Mutating a nanobody against the dGTP triphosphohydrolase inhibitor

The starting design was a 126-residue nanobody that lay with its CDR3 loop across a strand and a helix of the target, the dGTP triphosphohydrolase inhibitor. All structures and effects on binding described here were computed, not measured.

Target sequence: MGRLYSGNLAAYKDAIKRLREDHSVDVVVETYRREDYAQRRWVAGETLRVVLRNGVELTSKRFEQSDEDVRCNAQTEWLRKVHSDLKHWK

Starting nanobody: EVQLQASGGGLVQAGGSLRLSCAASGRTFSIYAMAWFRQAPGKEREFVTAIYWSGGSTSYTDSVKGRFTISRDNAKNTVYLEMNSLKPEDTAVYYCATYLRFYSGVLQLEASYDYWGQGTQVTVSS

The predicted pose of the binder on its target:
Amino acid sequence: MGRLYSGNLAAYKDAIKRLREDHSVDVVVETYRREDYAQRRWVAGETLRVVLRNGVELTSKRFEQSDEDVRCNAQTEWLRKVHSDLKHWK
Amino acid sequence: EVQLQASGGGLVQAGGSLRLSCAASGRTFSIYAMAWFRQAPGKEREFVTAIYWSGGSTSYTDSVKGRFTISRDNAKNTVYLEMNSLKPEDTAVYYCATYLRFYSGVLQLEASYDYWGQGTQVTVSS
Repeated sequence: MGRLYSGNLAAYKDAIKRLREDHSVDVVVETYRREDYAQRRWVAGETLRVVLRNGVELTSKRFEQSDEDVRCNAQTEWLRKVHSDLKHWK
Repeated sequence: EVQLQASGGGLVQAGGSLRLSCAASGRTFSIYAMAWFRQAPGKEREFVTAIYWSGGSTSYTDSVKGRFTISRDNAKNTVYLEMNSLKPEDTAVYYCATYLRFYSGVLQLEASYDYWGQGTQVTVSS
């Protein structure tokens, strides 16, 4: 089951759009894999990076939820928090 | 995982001083910086100060510069916030948080911090 529902994807894309429009930043998504030695398994993840137009990173976060819908919602919540944080950042 | 325990809050009169502590446990090798944020009633949580885990560089929000000092004790995995010349406007729940070494962003953004302490109440009476 890890299917991504269209409503969650729309909210995710909107959160990115608001960051781009309201704060003149970009969001870069980078996939990665790492080994979890304690659990003897590979973990797949995505890093979302919020960057200035010149490429300088303001903030980033790793998301390793295996369920795509859960991960999308977590990413959306985080992007909205970044949007809020940037209102006061100077 | 990192666990944080904040302590040292209390009631103090304006002009007074307090020292807050934040003890880290768990996977502390992953910490790159620790910060204090505060949240006054009815307001959003705001950055106060941060210190790099390796030591050296610190940063402060303007309203606390010259009055607050952040420091750390690597042997105890603990950071401290010395708060002097306290004002009623400093009344808030103070939270410590960790910035992990996987990231390369700025320290002032709340969204950059993965692990948070439960907070400690500071009340400054006039």

Numbering is sequential along each chain rather than by an antibody scheme, and all mutations were in the binder's CDR3. Binder residues F102, Y103, S104 and V106 followed the target from E57 to R62, where binder S112 and D114 added polar contacts. Binder L109 sat between this strand and the helix, while E110 and A111 met the helix around target K81 and D85. Each step was made on the best design so far, called the baseline.

Step 1 combined Y103F, V106R and S112H. Y103 had hydrogen-bonded to the backbone of target R62, V106 had rested on target L58 and W89, and S112 had hydrogen-bonded to target T59. The variant ranked lower and was dropped. It could not be placed reliably, perhaps because it removed hydrogen-bonding hydroxyls and brought a charge to a nonpolar patch.

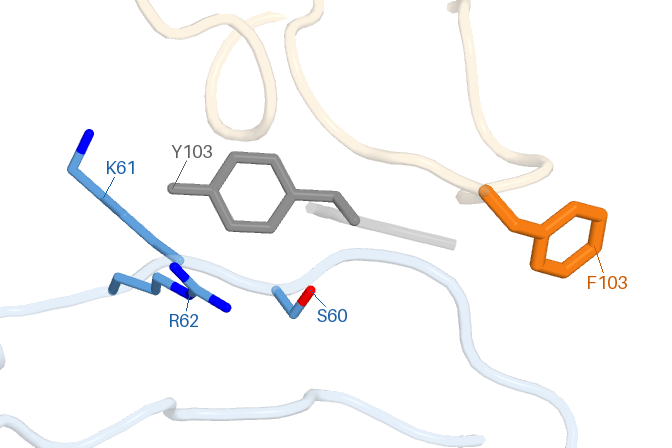
Y103F overlaid on the earlier pose near target S60, K61 and R62, with the old side chain gray, the new orange and target residues blue. These views use one predicted model apiece and draw its polar contacts as dashes; a bond that most other predictions lack is treated as absent in the text.

Step 2 made F102Y and S104R, where F102 had leaned on target R62 and S104 had hydrogen-bonded to target E57. The pair came out ahead in the prediction and became the baseline. Y102 stayed against R62, while R104 lost the E57 bonds and approached the like-charged target R49. These contacts do not explain the gain.

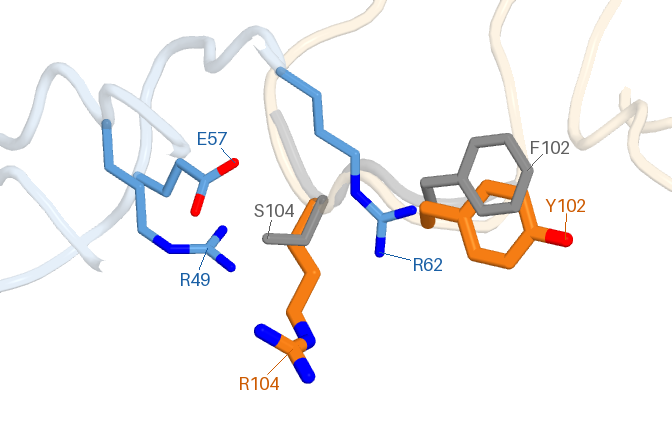
S104R and F102Y with target R49, E57 and R62.

Step 3 tried G105Q and D114E. G105 had only grazed target E57 to T59, and D114 had formed a salt bridge with target K61. The mutations were predicted to be deleterious and were not kept. The pose was uncertain; the loop may have needed glycine's flexibility or the shorter acid.

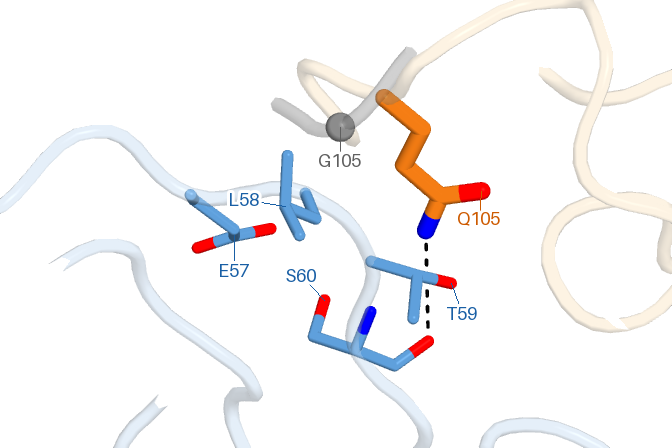
G105Q beside target E57 to S60.

Step 4 brought V106L, E110W and S112H, changing the valine on target L58 and W89, the glutamate paired with target K81 and the serine bonded to target T59. It fell far behind in the prediction. No dependable pose emerged, and three larger side chains may have crowded the interface.

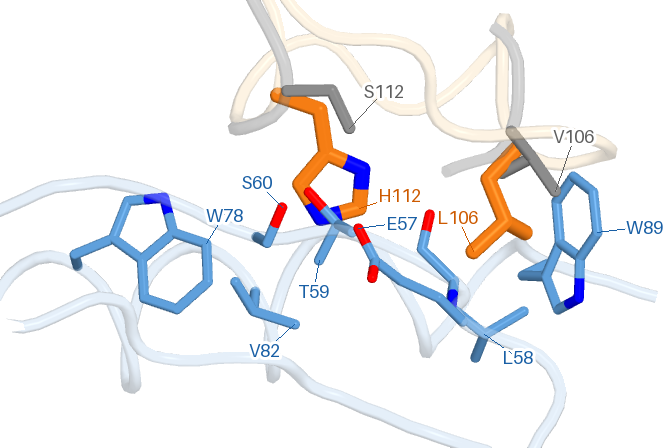
V106L and S112H overlaid on the earlier pose near target L58, T59 and W89.

Step 5 paired L109N with D114S. L109 had nestled among target L58, T59, D85, L86 and W89, and D114 had bridged to target K61. The variant ranked far lower. Its placement was unresolved, but a polar amide in a largely hydrophobic pocket and a missing salt bridge were both plausible costs.

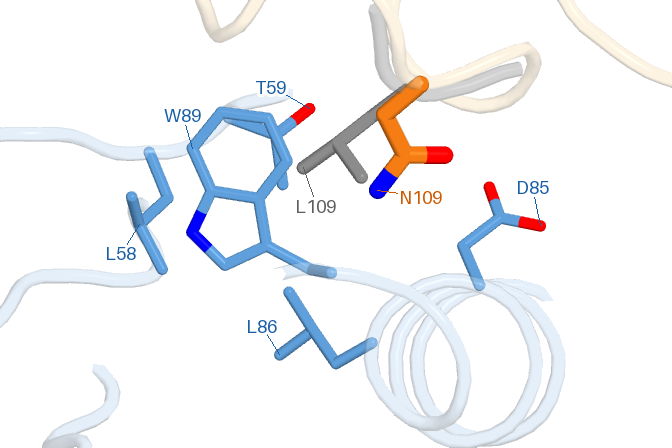
L109N overlaid on the earlier pose among target L58, L86 and W89.

Step 6 applied V106S and L109F to two residues that shared target L58 and W89. It came out behind in the prediction, so the baseline stood. Without a trustworthy pose, lost nonpolar surface at 106 could not be separated from added bulk at 109.

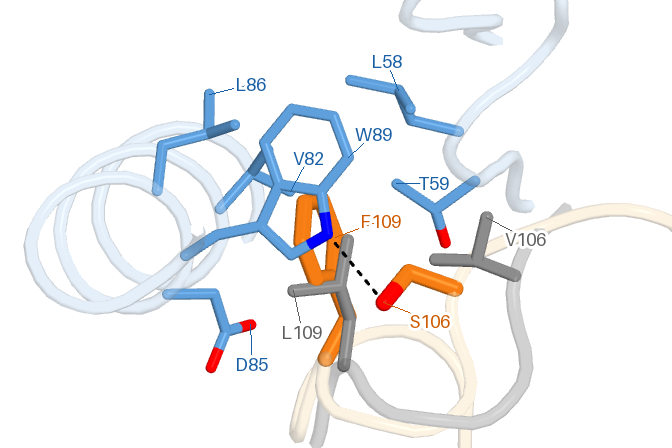
L109F and V106S with target L58, D85, L86 and W89.

Step 7 joined G105P to V106S, replacing the glycine that skimmed the target strand and the valine against target L58 and W89. The predicted effect was strongly deleterious. No clear binding mode appeared; proline may have distorted the loop, and serine may have covered the patch poorly.

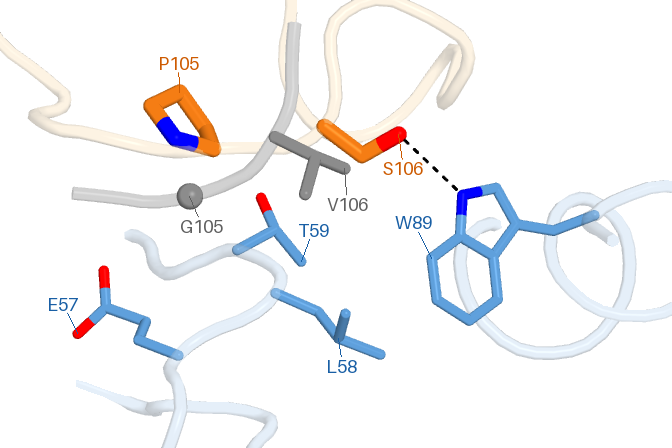
V106S and G105P with target E57, L58, T59 and W89.

Step 8 introduced V106H, at the contact with target L58 and W89, and S112Y, at the hydrogen bond to target T59. This ranked far below the baseline. The model found no firm pose, possibly because rings fitted badly where compact side chains had been.

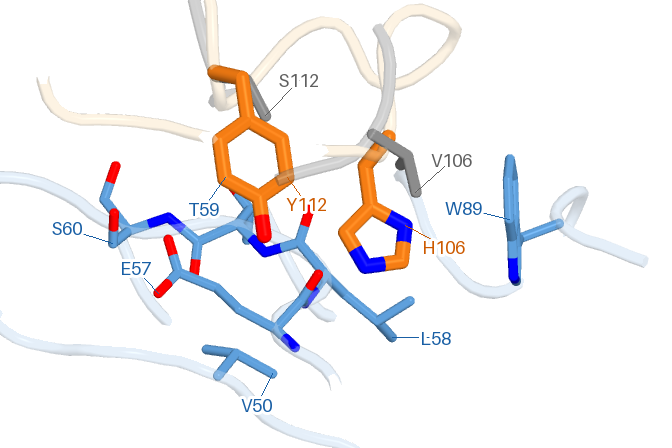
S112Y and V106H overlaid on the earlier pose near target L58, T59 and W89.

Step 9 made Y103E, R104H and D114W. Y103 had lain along target S60 to R62, R104 near target R49, and D114 against target K61. The prediction put the variant far behind. Its pose was doubtful, though losing the tyrosine's packing or the salt bridge could have contributed.

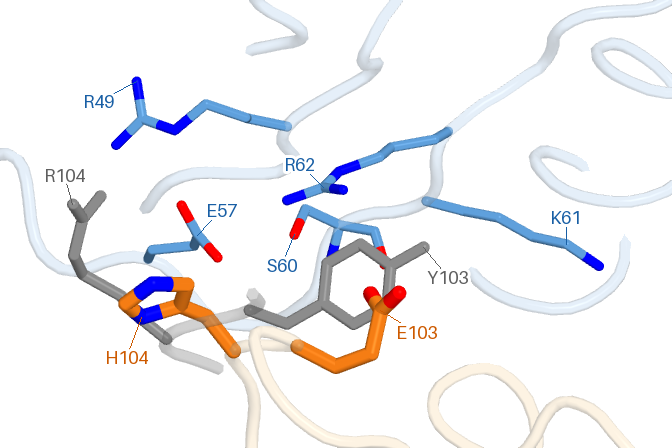
Y103E and R104H with target R49 and S60 to R62.

Step 10 tested Y102R and S112N, whose original side chains had touched target R62 and T59, respectively. The pair was predicted to be strongly deleterious. It gave no reliable complex; arginine may have been repelled by R62 in this loop, or asparagine may have failed to replace serine's hydrogen bond.

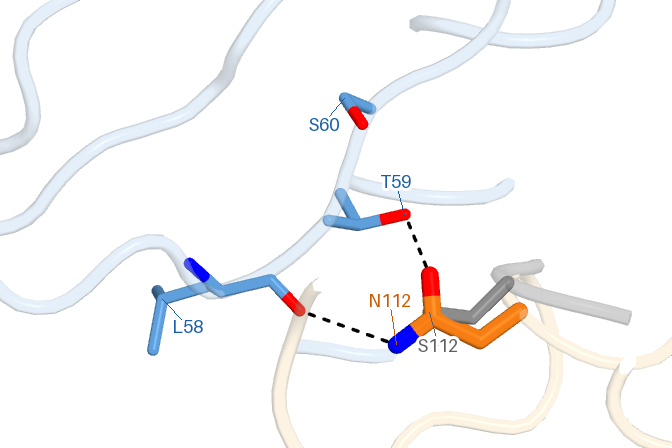
S112N beside target L58, T59 and S60.

Step 11 combined Y102P, R104S and E110A, at residues that had faced target R62, R49 and K81, respectively. The prediction was about neutral, and the baseline stayed. P102 and S104 made no lasting contacts, and binder Y103 lost much of its hold on the strand. A110 kept the backbone hydrogen bond to target D85, suggesting that the salt bridge to K81 was dispensable.

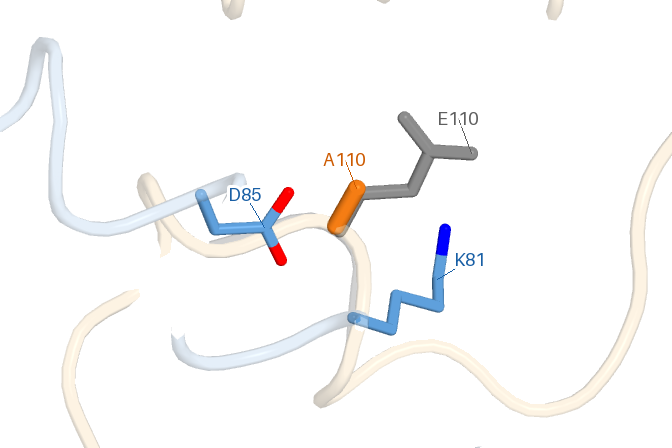
E110A with target K81 and D85.

Step 12 made L109F alone, in the pocket lined by target L58, T59, D85, L86 and W89. It ranked higher and was carried forward. F109 touched all of these but L58, and its ring probably filled the space better. Binder framework E44 gained a hydrogen bond to target S84, while binder Y102 and Y103 loosened from the strand. This result pointed to V106S as the liability in step 6.

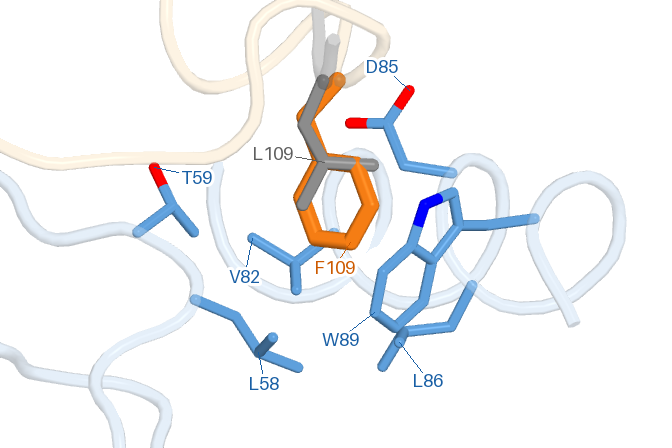
L109F among target L58, T59, D85, L86 and W89.

Step 13 tried Y102R and Y103S. By then Y102 had no stable partner, and Y103 only brushed target S60 to R62. The variant ranked about level and was not adopted. Neither new residue engaged the target, consistent with the indifference, although the binder's R104 backbone bonded to target T59 and its E110 settled against target D85.

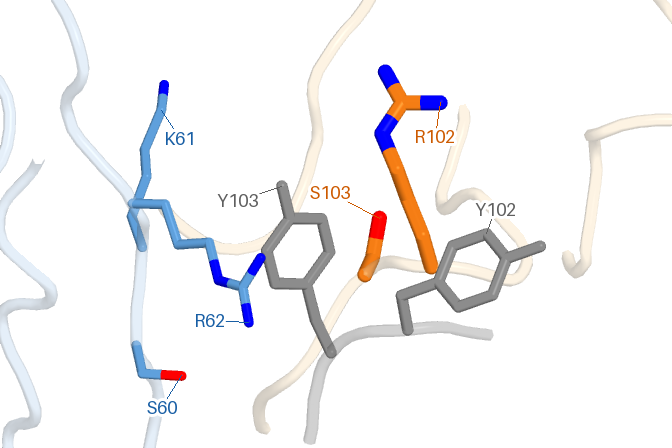
Y103S and Y102R with target S60, K61 and R62.

Step 14 paired Y103S, at the loosely held tyrosine, with V106P. V106 had covered target L58 and W89 and shared a backbone hydrogen bond with L58. The pair was predicted to be beneficial and became the baseline. P106 kept the packing without that bond, and S103 stayed free. Binder R104 gained contacts with target T59 and S60, while binder F109 and S112 let go of T59. Proline may have stiffened the loop favorably, but it was not tested alone.

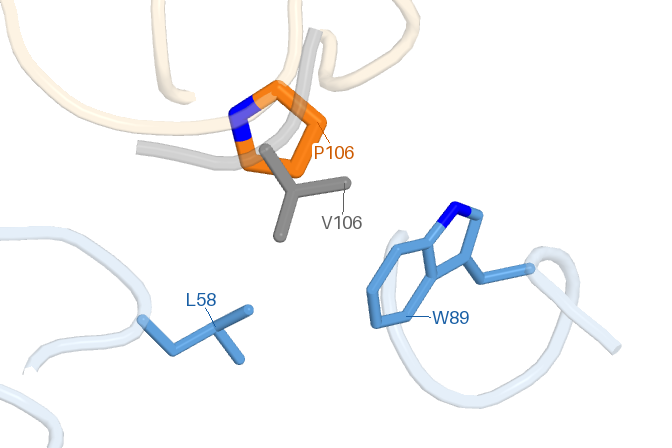
V106P against target L58 and W89.

Step 15 made G105I and F109L. G105 had lightly touched target L58 and T59, and F109 had pressed against target L58, D85, L86 and W89. The variant ranked far lower and was discarded. It could not be positioned with confidence. A less filled pocket would agree with step 12, and isoleucine may also have strained the loop.

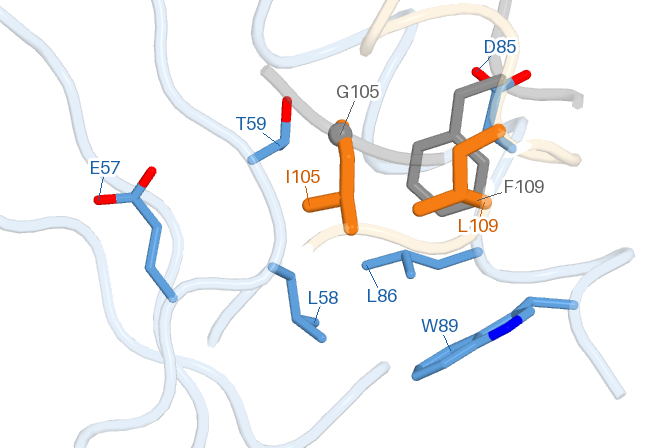
F109L and G105I with target L58, T59, L86 and W89.

Step 16 applied Y99G, R101D and Y102R to three residues without persistent target contacts. It came out ahead in the prediction, and all three were kept. D101 formed a salt bridge and a backbone hydrogen bond with target R62. R102 lay against R62 and paired with its backbone, despite the nearby positive charge of target K61, while G99 stayed out of contact. Binder R104 paired with the backbone of target S60, and binder E44 lost its bond to target S84. Strand-like pairing and the new acid probably helped, though no single mutation could be credited.

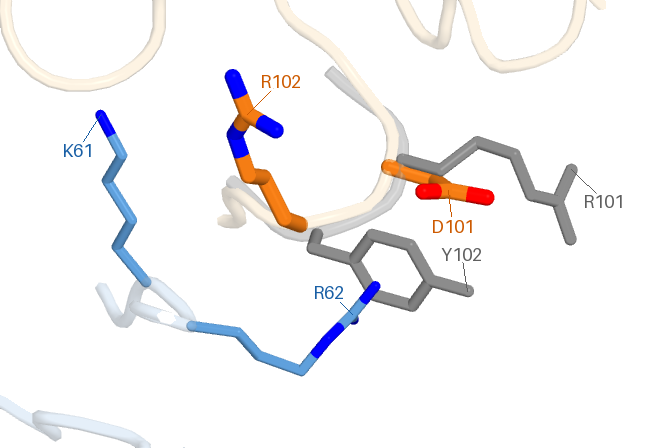
Y102R and R101D near target K61 and R62, with the old binder overlaid on the new pose.

Step 17 tested R102Q and F109I, altering the arginine paired with target R62 and the ring against target L58, D85, L86 and W89. The result was far behind in the prediction, leaving the baseline unchanged. No convincing pose formed. Branched isoleucine may have suited the pocket poorly, but the glutamine could also have been responsible.

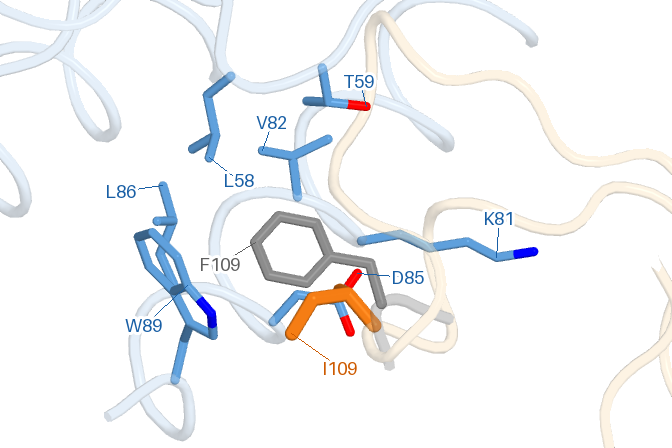
F109I overlaid on the earlier pose among target L58, D85, L86 and W89.

The best design came from step 16 and carried Y99G, R101D, F102R, Y103S, S104R, V106P and L109F. It ranked far higher than the start, and its interface was predicted with confidence.

Final nanobody: EVQLQASGGGLVQAGGSLRLSCAASGRTFSIYAMAWFRQAPGKEREFVTAIYWSGGSTSYTDSVKGRFTISRDNAKNTVYLEMNSLKPEDTAVYYCATGLDRSRGPLQFEASYDYWGQGTQVTVSS

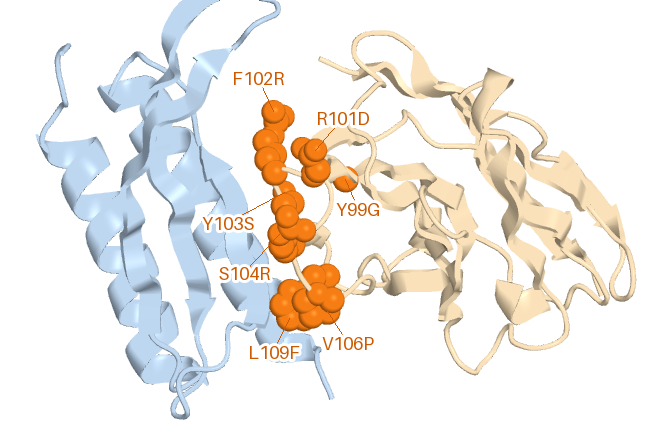
The final complex, with the target pale blue, the binder pale orange and side chains that differ from the start as orange spheres.

The predictions favor a CDR3 that fills the hydrophobic space between the target's strand and helix. At binder position 109, phenylalanine was preferred to leucine in the only single-mutation step. Position 106 appears to want a compact nonpolar residue, valine or proline, against target L58. The small binder A111, never varied, fitted against target W78, K81 and V82, and the backbones of binder 110 and 111 bonded to target D85.

Along the strand, the predictions favor backbone pairing from binder 102 and 104 to target R62 and S60, with aspartates at binder 101 and 114 answering the positive charges of target R62 and K61. Side chains at binder 102 to 104 were more negotiable, depending on their neighbors. The changes to avoid appear to be polar or larger residues at 106, asparagine or isoleucine at 109, and replacement of binder G105, S112 or D114. Apart from serine at 106, those warnings rest on combined mutations whose separate effects remain unknown.